# Side-chain choices for a minibinder against MraZ

The site on MraZ, a transcriptional regulator from Alphaproteobacteria, posed a problem of mixed chemistry. Its helices and loops placed leucines, methionines and phenylalanines among polar and charged residues, and a binder covering such a surface has to pay for every polar group it takes out of water. All structures and binding effects here came from computation, with nothing measured at the bench.

Target sequence: MSLFLSSYENRLDTKGRISVPASFRSSVSNEKFAGVVLYRSFTHNCIEGLSMSRMEQLASATDKMGVFDDALDDLSAMLFADARPLAFDVTGRIVIPADLLQHAGITDRAVFVGRGNSFQIWNPDAFRAAQTQSLNNLRAARPNLKICE

Starting minibinder, 92 residues: SEALERSMKAYIDRVDVTDPEAMKELGAPLGELVKGGDEEVHRSAIKHLGRKMADALAKGTEDQQRKIMANVVLVKESLVDAQEYLERKAAQ

Co-folded model of the target and the binder:
């Protein structure tokens, strides 16, 4: 079980190469695939990141619990086909494809944000703005966190 | 059991599948079906939800399609949670 915690800001070079935080690399050190899987967030202008084993778990869940039919099964497969497995180089860096950087508005700096079973990669200014909005939403709402029960 | 299935389907019929908060709210009643041993009702509810999402996707604008695709991930996460619960229960 991979666990991604904390936030880390790193620089990208002109080719989109960036160091993955040592703690995130450690979280996937027992994986068959020495790297991470990235895809576009559909919810935010950021990049979603997972271990390969977590991606595989999400891909298989429909089959084990029941069947989504038709377009949902096709779109789920298209979502996973667009995911990019990115291997670590010998110094623990990945090269983020330009289309993911463009989607996230990332140029020369990015923030890796741990989310538990997953992580995200953000433009630093966009992340700061999103944190401010989340705090304002929590202040405006009564937090009753029994949603998953 | 048939009454519970009809109730869940009626609830799902009222859900806006482009709204991530409405989709997250489905997690609790779906989770209760699994915890309560109503696995067939849960499977039927998930199939019904998936067909509703597929129909909405086919009819939606590009923006609505993006929102529905994001919510597919939420449904998949709910299924992983249910699978993990059942595995823990079976290990006892």
């Amino acid at each position: 079980m991979s666990l991604f915690l904390s936030s880390y800001e790193n620089r990208l070079d002109t080719k989109g190469r960036i160091s993955v935080p040592a703690s995130f690399r450690s979280s996937v050190s027992n994986e068959k695939f020495a790297g991470v899987v990235l895809y576009r967030s559909f919810t935010h202008n950021c990049i979603e990141g997972l271990s390969m084993s977590r991606m595989e778990q999400l891909a298989s869940a429909t089959d084990k619990m029941g069947v989504f039919d038709d377009a949902l099964d096709d779109l789920s497969a298209m979502l996973f086909a667009d995911a990019r497995p990115l291997a670590f180089d010998v110094t623990g860096r990945i090269v983020i494809p330009a289309d993911l950087l463009q989607h996230a508005g990332i140029t020369d700096r990015a923030v890796f944000v741990g989310r538990g079973n997953s992580f995200q990669i953000w433009n630093p200014d966009a992340f700061r703005a999103a944190q401010t909005q989340s705090l304002n939403n929590l202040r405006a709402a009564r937090p009753n966190l029994k949603i998953c029960e | 059991s048939e009454a519970l299935e009809r109730s869940m389907k009626a609830y799902i019929d009222r859900v806006d599948v482009t709204d991530p908060e409405a989709m997250k709210e489905l997690g609790a009643p779906l989770g209760e079906l699994v915890k309560g041993g109503d696995e067939e009702v849960h499977r039927s509810a998930i199939k019904h939800l998936g067909r509703k999402m597929a129909d909405a996707l086919a009819k939606g604008t590009e923006d609505q399609q993006r929102k529905i695709m994001a919510n597919v991930v939420l449904v998949k996460e709910s299924l992983v949670d249910a699978q993990e619960y059942l595995e823990r229960k079976a290990a006892q």

Each step made one mutation in the parent, meaning the best design up to that point.

## Step 1: R43K

Binder Arg43, in helix 3, became lysine. Its contacts were unknown because the starting design could not be placed reliably on MraZ. Predicted binding was reduced, although the charge was retained. The variant's placement was also uncertain, leaving no structural explanation.

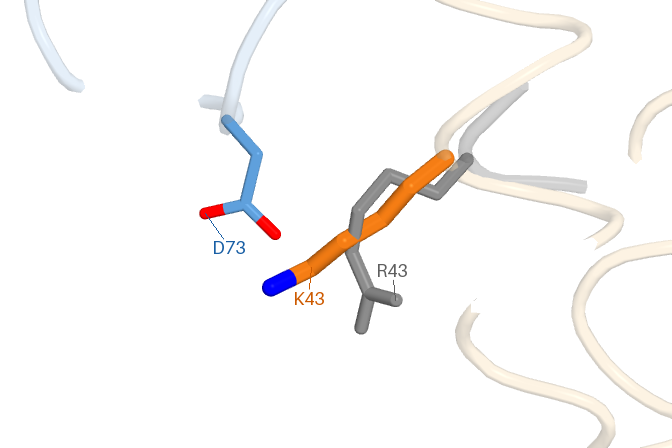
R43K near target Asp73, with the old binder laid onto the new pose; close-ups show the old side chain in gray, the new in orange and target residues in blue. These views use one predicted model apiece and draw its polar contacts as dashes; the text goes by what most predictions agree on, which may be fewer bonds.

## Step 2: E77L

Leucine replaced binder Glu77, a helix 4 residue with no assignable partner. The variant was inferior by the score. Trading an acid for a hydrophobic side chain here left the binding mode unresolved.

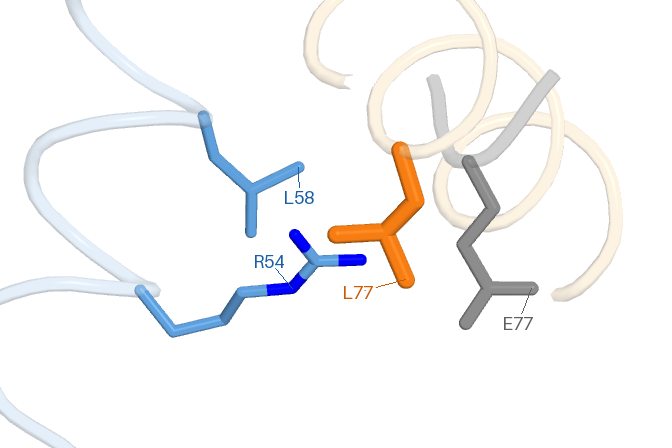
E77L with target Arg54 and Leu58.

## Step 3: A28T

In helix 2, binder Ala28, also without known contacts, became threonine. This reduced predicted binding, and no dependable complex emerged. Threonine's beta branching suits helices less well than alanine does, which may have contributed.

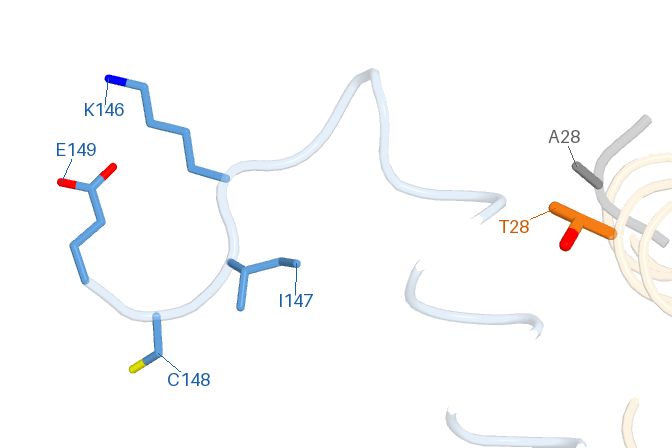
A28T with target Lys146, Ile147, Cys148 and Glu149.

## Step 4: V80M

Binder Val80 in helix 4, its partners undetermined, gave way to the longer, more flexible methionine. By the score, the result was inferior to the parent. Its docking was too doubtful to show why.

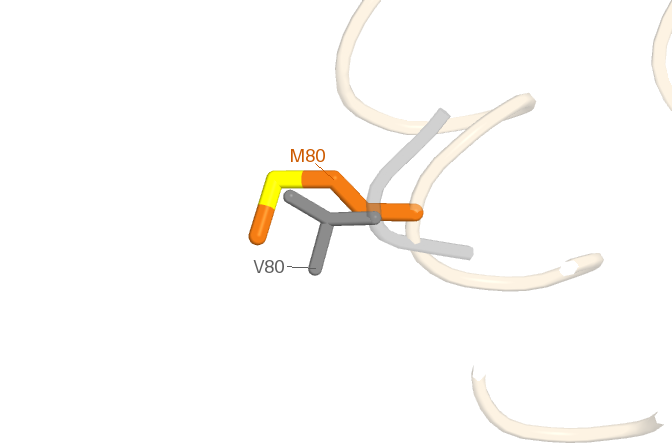
V80M, with the old binder laid onto the new pose and no target residue close enough to draw.

## Step 5: A70F

An aromatic ring was added at binder Ala70, another helix 4 position with undefined contacts. Predicted binding was reduced. Crowding was one possibility, but there was no trustworthy arrangement to check it against.

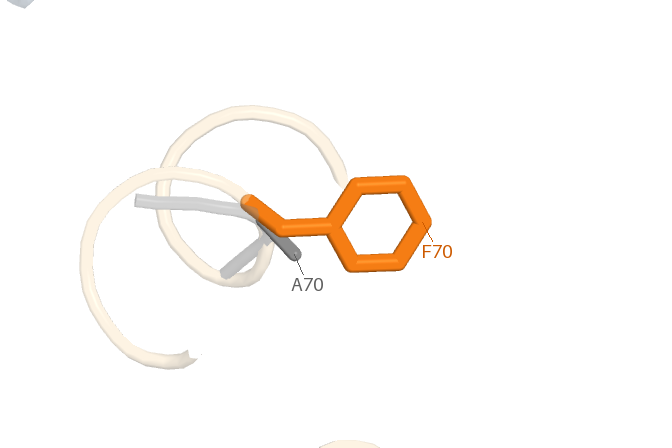
A70F, with the old binder overlaid on the new pose and no target residue within drawing range.

## Step 6: R51V

Valine took the place of binder Arg51 in helix 3, whose partners could not be assigned. The mutant proved inferior by the score. Its orientation remained unsettled, so lost charge and poorer helix propensity were only candidate causes.

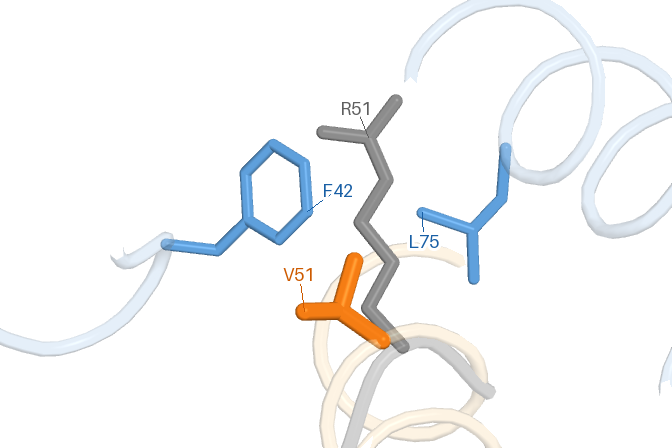
R51V near target Phe42 and Leu75, with the old binder laid onto the new pose.

## Step 7: M53E

Binder Met53, in helix 3 and without established contacts, became glutamate. Predicted binding was reduced, and the starting design remained the parent. A charge would be costly if this position were buried, but the complex was too uncertain to tell.

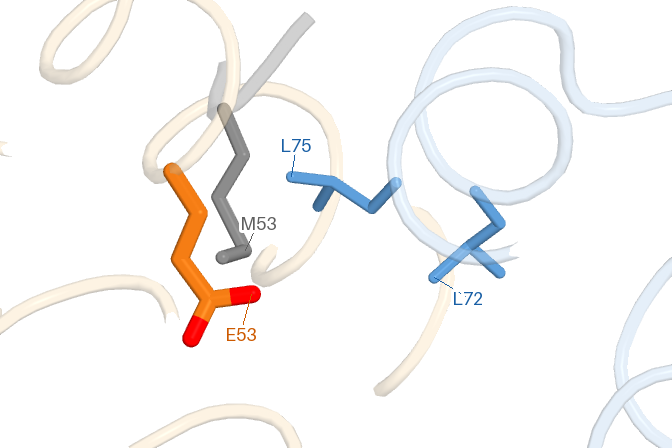
M53E with target Leu72 and Leu75.

## Step 8: K76L

Leucine replaced binder Lys76 in helix 4, whose surroundings on the target were likewise unknown. The variant was far superior by the score and became the parent.

The binder now took a well-defined position, with Leu76 against target Ser76 and Phe80. Lysine in that spot would probably have had to shed water from its charged tip with little compensation. Leucine could cover the phenyl ring without that penalty, while also suiting the helix.

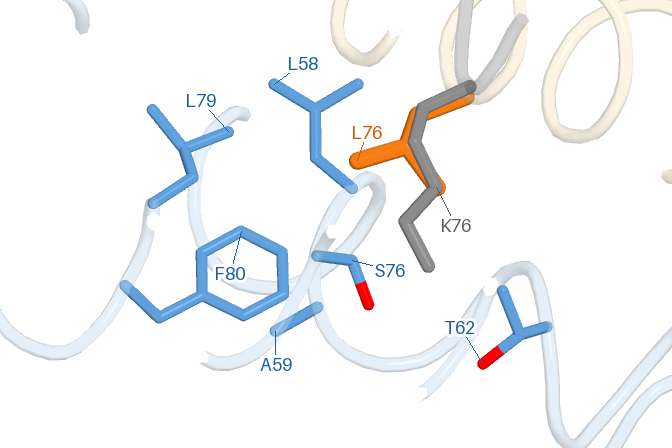
K76L with target Leu58, Ala59, Thr62, Ser76, Leu79 and Phe80.

## Step 9: L79S

One turn along helix 4, binder Leu79 rested against target Ala61, Thr62 and Met65. It was changed to serine. Predicted binding was sharply reduced, and the binder could no longer be placed reliably. A small hydroxyl side chain presumably could not fill the space or bury those methyl groups, suggesting that Leu79 was an anchor.

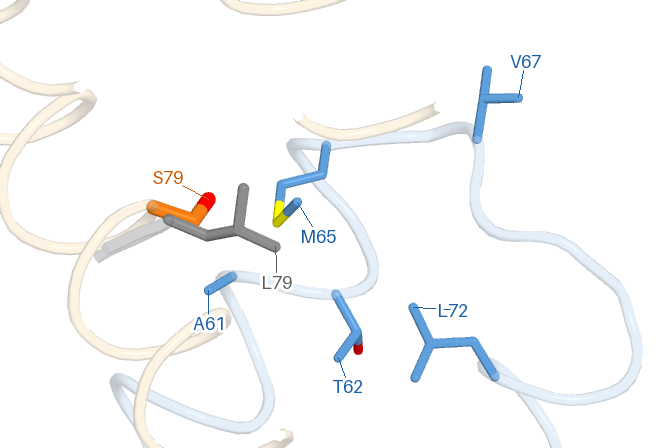
L79S with target Ala61, Thr62, Met65, Val67 and Leu72.

## Step 10: L57I

Binder Leu57 in helix 3, which touched target Met78, became its isomer isoleucine. Predicted binding was essentially unchanged, and the parent was kept. Ile57 met target Leu75 instead, so moving the branch apparently exchanged one hydrophobic contact for another of similar worth.

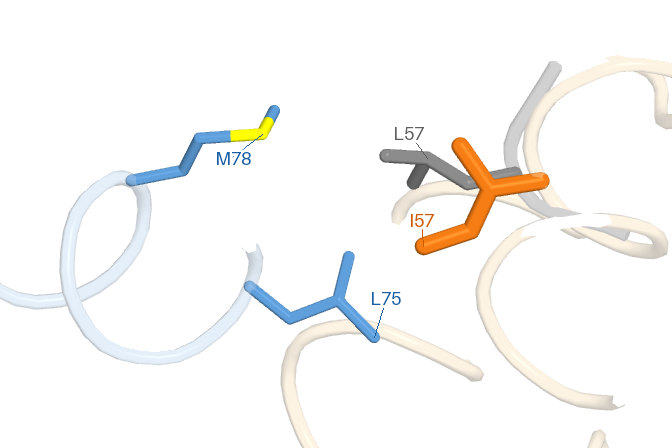
L57I with target Leu75 and Met78.

## Step 11: L86H

Histidine replaced binder Leu86, which lay against target Met65 late in helix 4. This variant was far inferior by the score.

His86 held no consistent contact. Binder Ala82 also lost target Met65, while binder Ile46 and Lys47 lost target Val67. The polar imidazole was probably a poor partner for methionine, and the disturbance seemed to loosen both helices from this target loop.

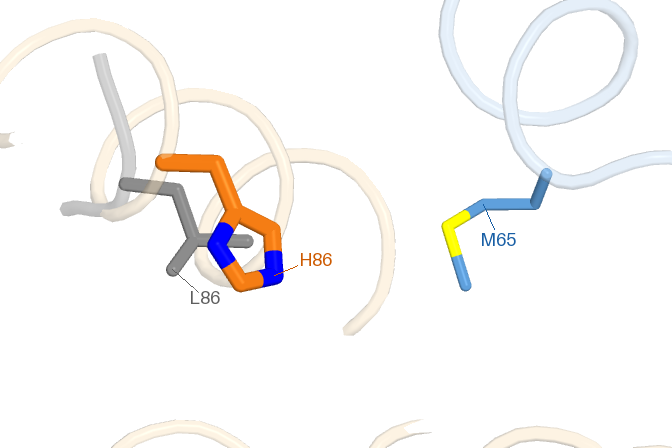
L86H with target Met65.

## Step 12: R51N

In the current parent, binder Arg51 formed a salt bridge with target Asp70. Mutating it to asparagine reduced predicted binding.

Asn51 only grazed target Ala71, and target Met65 lost binder Ala82 and Leu86 while gaining binder Val34. The short, neutral amide could not replace the ion pair, which may have let the binder shift. Valine had also fared worse here, consistent with a preference for a long, positive side chain.

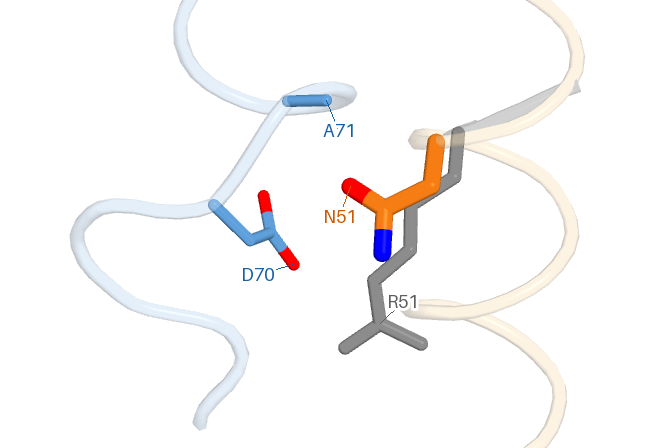
R51N with target Asp70 and Ala71.

## Step 13: I46Y

Binder Ile46, in helix 3 against target Val67, became tyrosine. The score put the variant about level with the parent, so it was not carried forward.

Tyr46 kept target Val67 and reached Leu72, and binder Arg66 gained a hydrogen bond to the backbone of target Phe42. However, binder Met69 lost target Leu75, and binder Ala82 lost target Met65. Gains and losses plausibly cancelled.

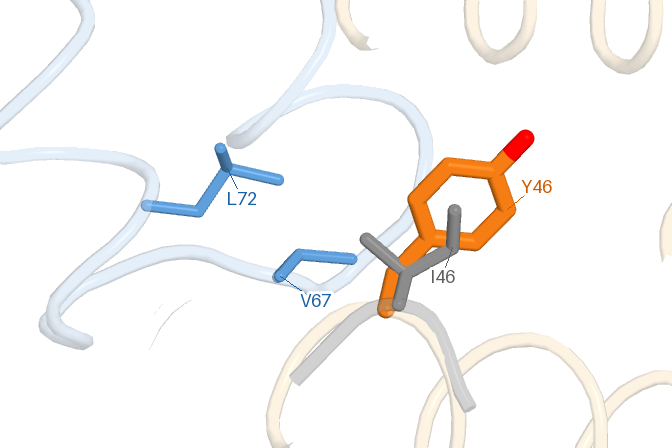
I46Y with target Val67 and Leu72.

## Step 14: K47G

Binder Lys47 in helix 3 lay along target Val67 and Asp70, forming a salt bridge with the latter. It was replaced by glycine, and the result was inferior by the score.

Gly47 made no lasting contact, and target Met65 again traded binder Ala82 and Leu86 for Val34. Lost charge, lost packing and a more flexible helix could each have contributed, and this mutation did not separate them.

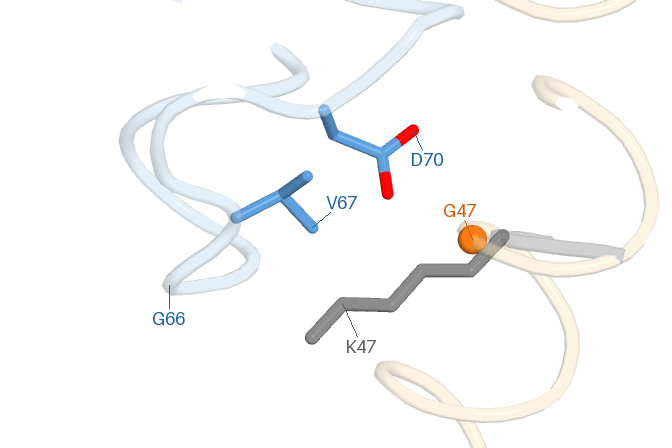
K47G with target Gly66, Val67 and Asp70.

## Step 15: L57F

Binder Leu57, still in contact with target Met78, was changed to phenylalanine. Predicted binding was improved, and this variant became the parent.

Phe57 spanned target Leu75 and Met78, where leucine and isoleucine had each reached only one. The larger ring likely buried more of this hydrophobic patch. Binder Arg43 also came into contact with target Val67, which may have added to the gain.

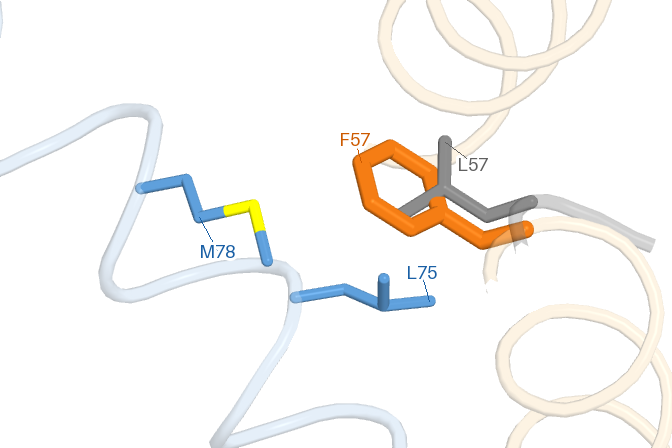
L57F with target Leu75 and Met78.

## Step 16: Q83A

Binder Gln83 in helix 4, which leaned on target Lys64 and Met65, was trimmed to alanine. This left predicted binding about unchanged, and the parent stayed. Ala83 touched the same residues, suggesting that the portion nearest the backbone supplied the useful packing and the amide added little.

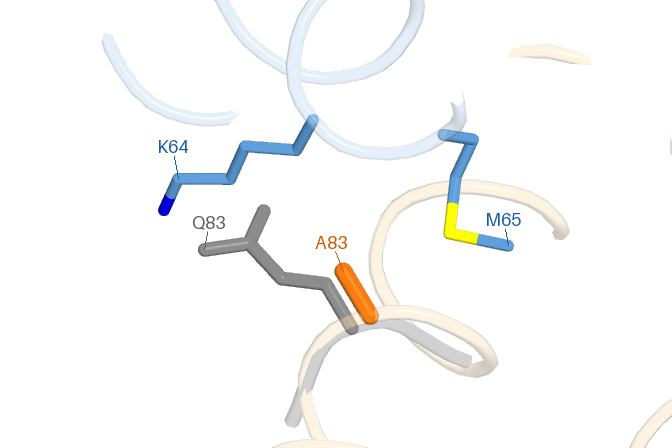
Q83A with target Lys64 and Met65.

## Step 17: H48Y

Tyrosine replaced binder His48, a helix 3 residue with no persistent target contact. The variant was comparable by the score and was not retained. Tyr48 did not engage MraZ either, as expected for a position outside the interface.

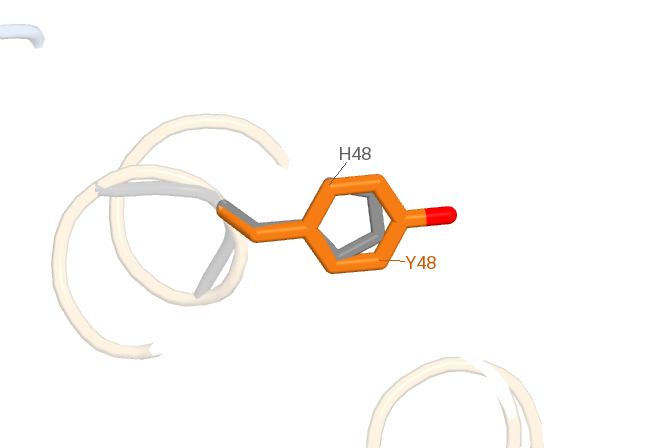
H48Y, with no target residue near enough to draw.

## The design with K76L and L57F

The best design overall carried K76L and L57F. It was far superior to the start by the score, and its interface was predicted with confidence.

Final sequence: SEALERSMKAYIDRVDVTDPEAMKELGAPLGELVKGGDEEVHRSAIKHLGRKMADAFAKGTEDQQRKIMANVVLVLESLVDAQEYLERKAAQ

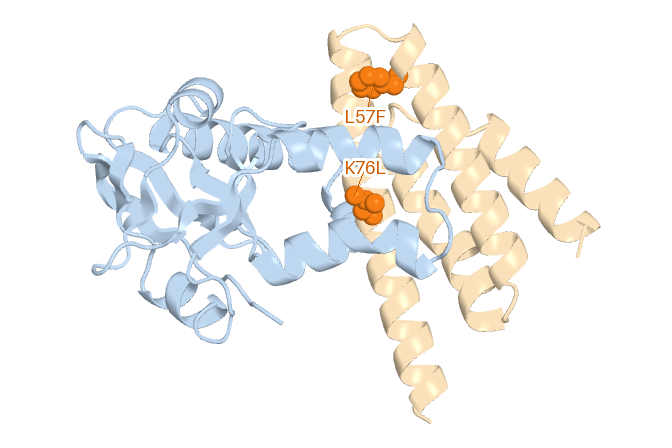
The whole final complex, with MraZ in pale blue, the binder in pale orange and the K76L and L57F side chains as orange spheres.

## What MraZ wanted from a binder

The predictions favored a largely hydrophobic face built from binder helices 3 and 4. Leucine mattered most at binder position 76 against target Ser76 and Phe80, at 79 against target Ala61, Thr62 and Met65, and at 86 against target Met65. At binder position 57, they preferred an aromatic ring spanning target Leu75 and Met78. Binder Arg66, Met69, Ala70 and Val73 also covered target Phe42, though none was varied once the binder had a defined position.

Near target Asp70, the predictions favored the long, positive side chains of binder Lys47 and Arg51. Their salt bridges appeared in the K76L parent but not among the final design's contacts, so ion pairing remained a tentative explanation. Binder positions 46 and 48 tolerated tyrosine, and 83 tolerated alanine.

The choices to avoid, as modelled, were charged or polar side chains at the three leucine positions and short, neutral ones at binder positions 47 and 51.